The starting design is a nanobody that lies against the helices of a bacterial DUF465 domain-containing protein.

Target sequence: MPAKKRQWLFHRVLKTLKSEEENAMDMSTADVVRDELIKVNPTFRDLVHRHQSYEDRLSELAGLTYPSDDEQIEESTLKKKKLMIKDEIYAMMHEYAVSH

Starting nanobody: EVQLVESGGGVVQPGGSLRLSCAASGFTSDLYVDYWYRQAAGIERELIAYITFLGRTYYVDSVKGRFTISRDNSENTMYLQMNSLRAEDTGLYYCAREDFASPGYPDDYDSGEHWGQGTLVTVSS

In silico complex, binder last:
């Protein structure tokens, strides 16, 4: 398939993720809490960095026209890990927002 | 050096139970996630369960309700309780620990992940 369809699928996934974040927490509140935690909490920075590395690898995998069986399994595993890390990140953000 | 050692595999009849152990040593960080993977013959390793540093758990649908992951921090050991075993559960089971305090790059996502050698589970009549 041409790059337009791959870009469209990638963009659609990003829209879905943004919508879920907005539904779970007000976007301006989440941005403020995330920015503050990045400044003061090295554990939070480590989690955000790991989440970003999963995102980047998933983007590479989504760009493959003929992914191998190994690459398909890797993609499935990374999607689960990304959700796992996202949940941990939001748990820390929620705890911070409640106590500040 | 860091090490993970699985034990508890064996041969069991369908409907039976096994408890796998994963003993961890040499790790200095508290910021990690523990995983169980399994690998059947001719298939790539698949993630089946995890437990996070906050104690949250996850299971794939095929094992949910039958398998339970847990951790004993005083023994630095994690467990997988496997009940109601089926023939399709046969495979080599690996524990893994991902240390989130290790440096990682966007294109090096498995930096900080450590694996055991595996323990074999055979479910057969």

Residues are numbered sequentially along each chain, not by an antibody scheme. The binder's V33, Y35 and Y50 gather around target M84, and its CDR2 loop meets target E88. In CDR3, F100 rests against target L47, R50 and I85, while E98 forms salt bridges with target R50 and K81. Nothing here was measured: structures and binding effects alike are computational predictions.

Does the L31I/F53L variant gain or lose affinity for the target? It is predicted to gain a great deal. Binder I31 still lies against target T43, and L53 meets target L47 and E88 as the phenylalanine did. The backbone of binder L54 gains a hydrogen bond to target E88, while binder Y109 loses one to target E74. CDR2 may settle better with the smaller side chain, though neither mutation can be credited alone. This becomes the working design.

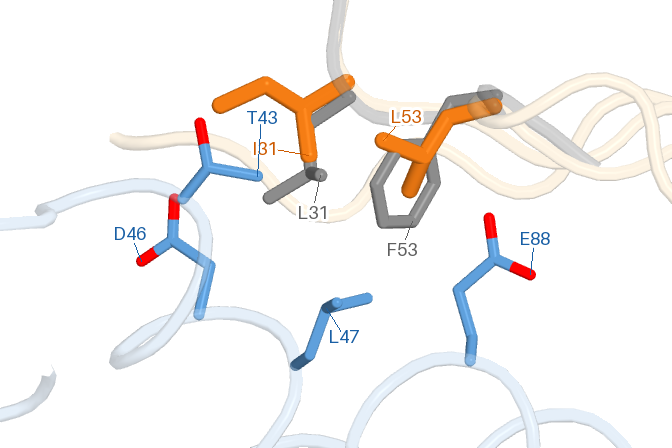
F53L and L31I beside target T43, D46, L47 and E88, with old side chains gray, new ones orange and target residues blue. In every panel, a dashed line is a polar contact in that particular model; the text follows the consensus of the predictions, so the two can differ.

Would you rate Y35F/Y50Q/F100V as positive, negative or null for affinity? Strongly negative, the prediction says. Binder Y35 had touched target K81, Y50 had covered target M84, and F100 had reached target L47, R50 and I85. The variant cannot be placed reliably on the target, perhaps because losing a hydroxyl and two rings strips away too much contact surface.

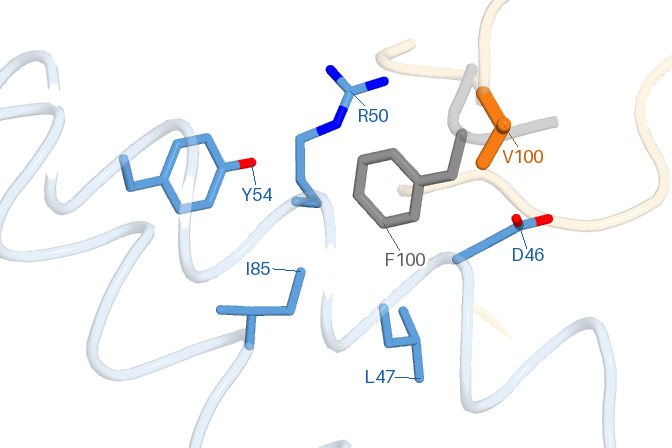
F100V among target D46, L47, R50, Y54 and I85.

Is the R56Y/D108Q variant going to bind worse? Yes, it is expected to bind far worse, and no dependable binding pose emerges. Binder R56 only grazes target E88 and A91 in the working design, as binder D108 does target S53, so the contacts do not explain so large a loss.

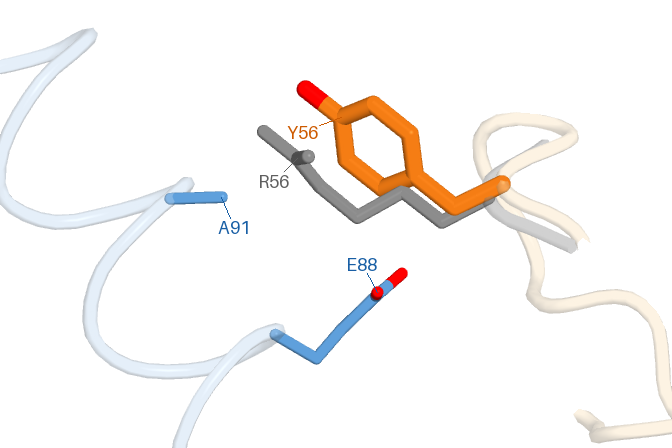
R56Y near target E88 and A91.

What's the likely effect of D30N/Y105V/Y109D? No real change in predicted binding. Binder D30 had no stable partner, Y105 only brushed target M1, and Y109 skimmed target S53 and D56. None of the replacements holds a contact, but there was apparently little to lose. The working design stays as it is.

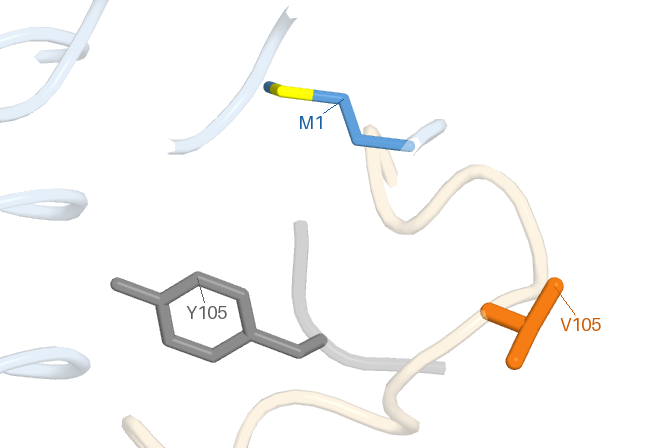
Y105V near target M1.

Suppose F100L/S102Y/D107S were introduced: what would happen to binding? It is predicted to improve. Binder L100 keeps the hydrophobic contact with target L47 and I85 but no longer leans on R50. Binder Y102, unlike the serine, hydrogen-bonds to that arginine through the backbone, while position 107 stays unengaged. Binder A101 and P106 also settle against target D46 and S53 respectively, which suggests a better-seated CDR3, although binder L53 loses some packing. All three mutations enter the working design.

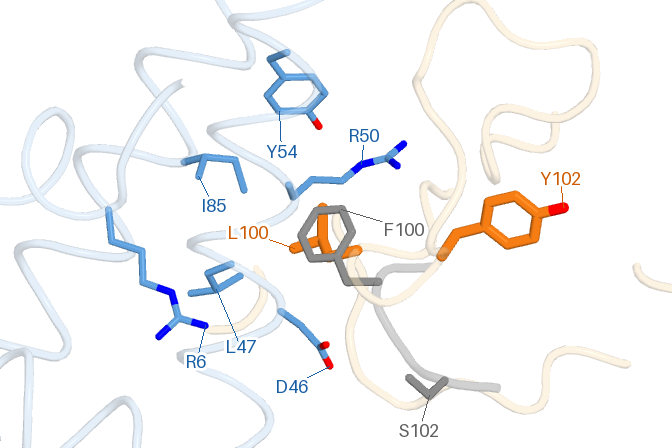
F100L and S102Y with target R6, D46, L47, R50, Y54 and I85.

If Y35R/A101S were made, would you call the result a stronger or weaker binder? Much weaker, as modelled, with no convincing placement on the target. Binder Y35 had lain against target K81, where an arginine would plausibly be repelled. Serine also adds polarity where binder A101 met target D46, so the blame may be shared.

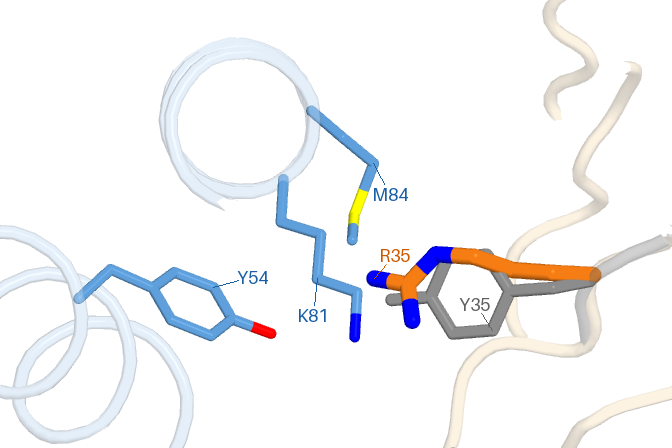
Y35R beside target Y54, K81 and M84.

Does Y35L/R56Q/P106W gain or lose affinity? It loses heavily in the prediction, and its pose is uncertain. Leucine removes the ring beside target K81, and glutamine cannot keep the salt bridges that binder R56 now makes with target D87 and E88. Tryptophan may also be too bulky where binder P106 fits against target S53 and Y54.

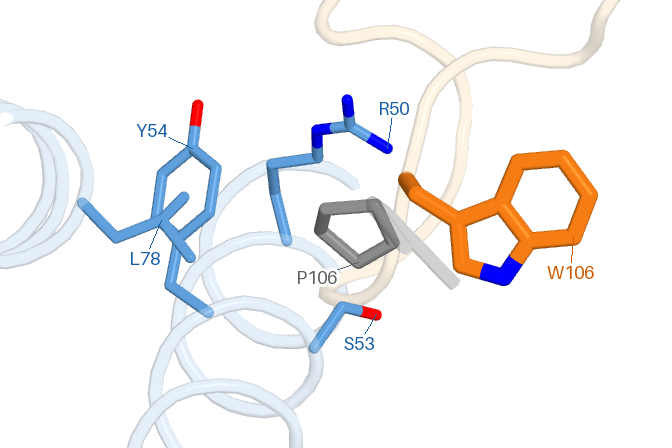
P106W with target R50, S53, Y54 and L78.

Is L54P/G104S positive, negative or null for affinity? Very negative, by computation. Binder L54 had touched target E88 and A91, with a backbone hydrogen bond to E88. Proline, which has no backbone NH to donate, keeps only the packing against E88, and binder L53 loses its bond to that glutamate too. This disruption probably matters more than the light touch on target R50 and S53 that goes with binder G104.

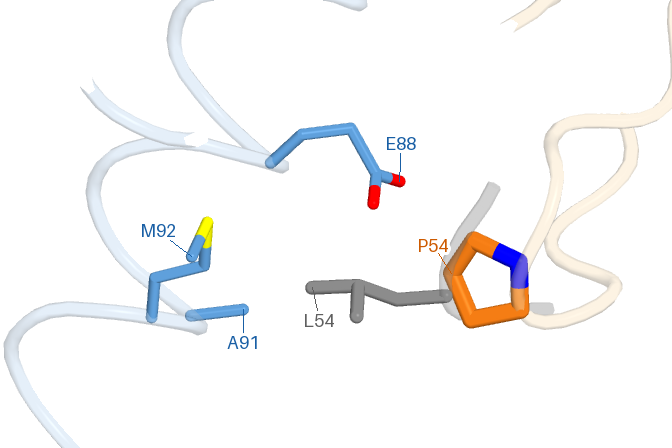
L54P near target E88, A91 and M92.

Will R56I/P106T bind the target worse? Yes, predicted binding is worse. Binder I56 still rests on target D87 but has no charge to pair with D87 or E88, and T106 lets go of target S53 and Y54. Binder E98, L100 and A101 lose packing as well, so either loop could be responsible.

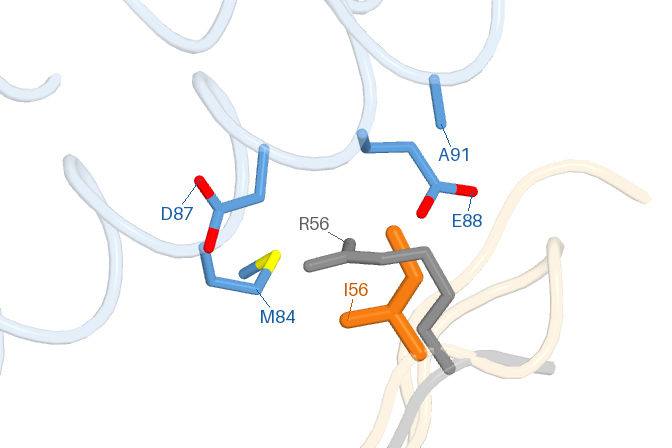
R56I with target M84, D87, E88 and A91.

What is I31L/Y105V likely to do? A loss in binding is expected. Binder L31 keeps target T43 and adds D46, but V105 gives up the tyrosine's packing on target R57 and E60 and its hydrogen bond to E60. Y105V seemed harmless earlier, when the ring had little to hold, which suggests that a mutation's cost depends on how its loop sits.

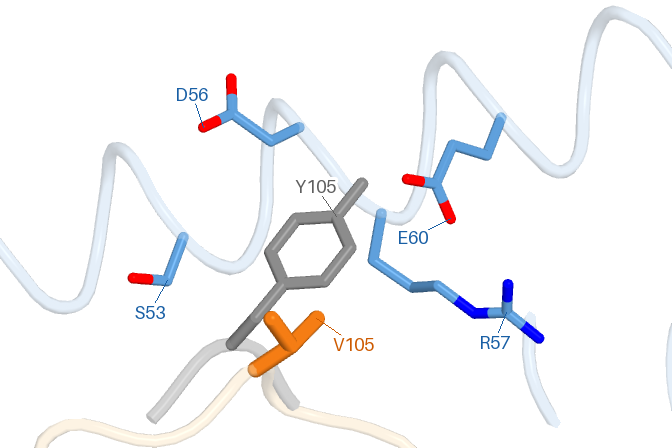
Y105V beside target S53, D56, R57 and E60.

Suppose the binder carried E98L/Y105P: what would become of its binding? It is predicted to weaken sharply, leaving no trustworthy pose. Binder E98 had paired with target R50 and K81 and hydrogen-bonded to target Y54, none of which leucine can do. Proline likewise cannot replace the tyrosine's reach to target R57 and E60, and both losses probably contribute.

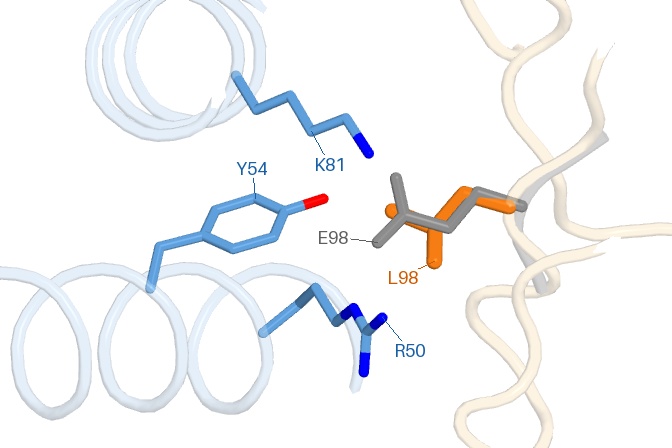
E98L among target R50, Y54 and K81.

Would R56Y/A101H/S107W make a stronger or weaker binder? A far weaker one, in the prediction. Binder H101 gains a hydrogen bond to target D46, but W107 finds no lasting partner and L100 slips off target L47. Binder Y56 lies against target A91 instead of pairing with D87 and E88, and the new contacts seem a poor trade for that charge pairing.

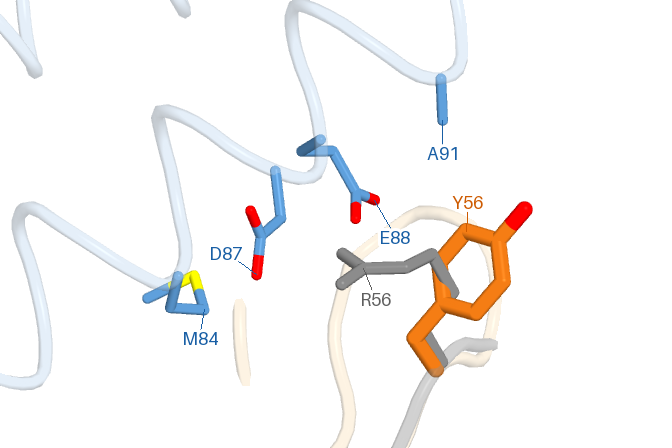
R56Y with target M84, D87, E88 and A91.

Can you tell whether L54W/Y102N/S111Y gains or loses affinity? Its computed affinity falls steeply. Binder L54 had fitted against target E88 and A91, while Y102 and S111 made backbone hydrogen bonds to target R50. The large new rings may crowd these loops, but the complex is too uncertain to show it.

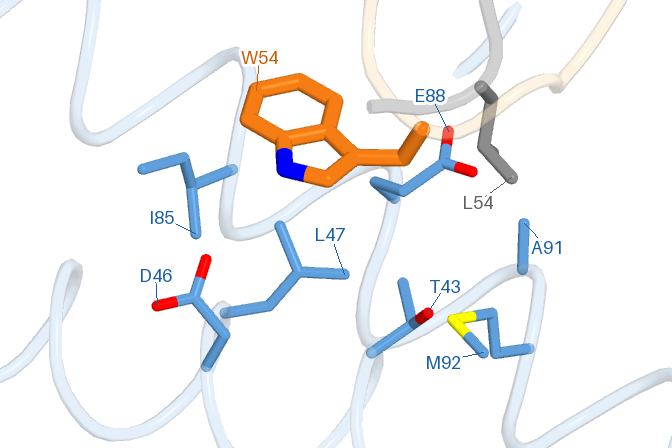
L54W near target T43, D46, L47, I85, E88, A91 and M92.

How would you rate R56G/Y58Q/S107P: positive, negative or null? Strongly negative for predicted affinity. Glycine erases the salt bridges to target D87 and E88, binder Q58 loses a faint contact with target K80, and P107 merely brushes target R57. Binder L100, A101 and P106 also shed packing, so the damage appears to span CDR2 and CDR3.

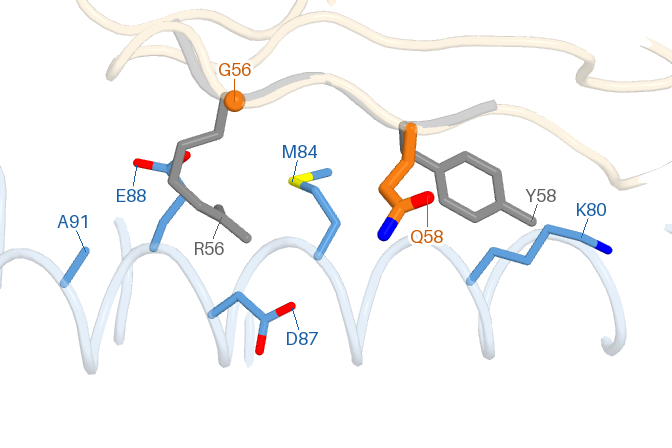
R56G and Y58Q with target K80, M84, D87, E88 and A91.

Is L100I/G104A going to bind worse? No, about equally, as modelled. Binder I100 keeps target L47 and trades I85 for D46 and R50, adding a backbone hydrogen bond to R50. Binder A104 grazes target R50 and S53 as glycine did, while A101 and P106 lose some packing. Gains and losses seem to cancel, and the mutations are not kept.

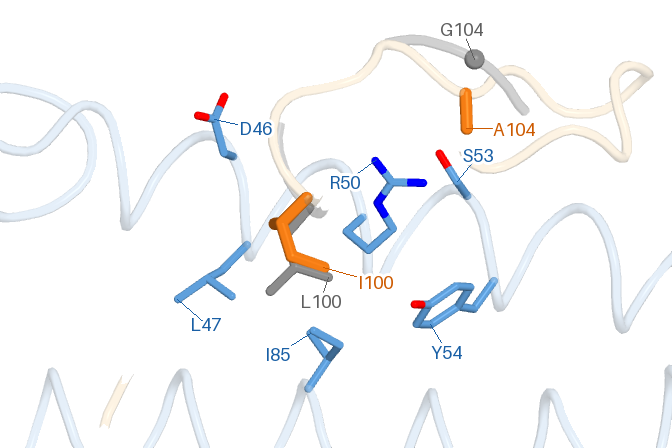
L100I and G104A among target D46, L47, R50, S53, Y54 and I85.

What's the likely effect of R56T/Y105Q/S107D? A large loss in predicted binding. Binder T56 scarcely reaches target E88, and Q105 drops the tyrosine's hold on target R57 and E60. Binder position 107, previously free, now brings an aspartate lightly against target D56, a like charge. New packing of binder Y109 on target R57 apparently cannot compensate.

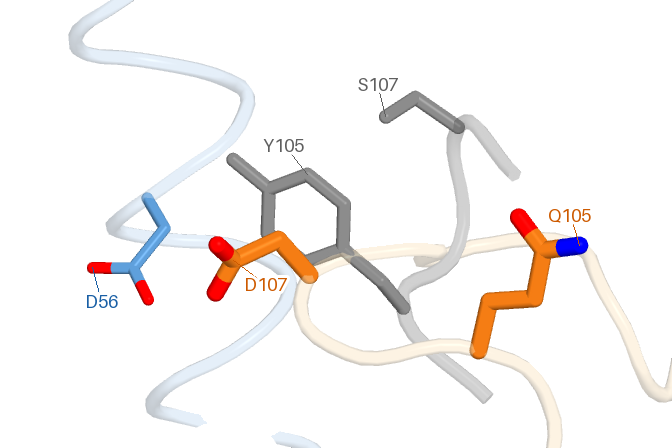
Y105Q and S107D near target D56.

The best design of the series carries L31I/F53L/F100L/S102Y/D107S. It has a confidently modelled interface and is predicted to bind far better than the start.

Its sequence is: EVQLVESGGGVVQPGGSLRLSCAASGFTSDIYVDYWYRQAAGIERELIAYITLLGRTYYVDSVKGRFTISRDNSENTMYLQMNSLRAEDTGLYYCAREDLAYPGYPSDYDSGEHWGQGTLVTVSS

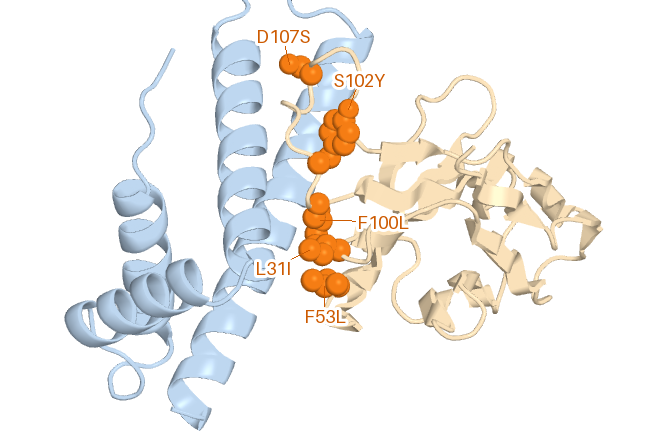
The whole final complex, with the target pale blue, the binder pale orange and side chains that differ from the start as orange spheres.

The predictions favor a binder that answers this target's charges: an arginine at binder position 56 for target D87 and E88, a glutamate at 98 for target R50 and K81, and another at 113 for K81. Around these, they favor tyrosines at binder 35, 50 and 105, lying respectively on target K81, on M84, and on R57 and E60. Medium-sized aliphatic side chains suit the other sites: isoleucine at binder 31 against target T43, leucines at 53 and 54 where the backbone bonds to target E88, and leucine or isoleucine at 100 against target L47. The favored CDR3 also keeps compact residues at 101 and 106, with backbone hydrogen bonds from 102 and 111 to target R50.

Because every trial combines mutations, each of these preferences is an inference. With that caution, the predictions argue against removing the charge at binder 56 or 98, replacing a tyrosine that is engaged with the target, placing a positive charge beside target K81, or putting proline or a bulky ring at binder 54.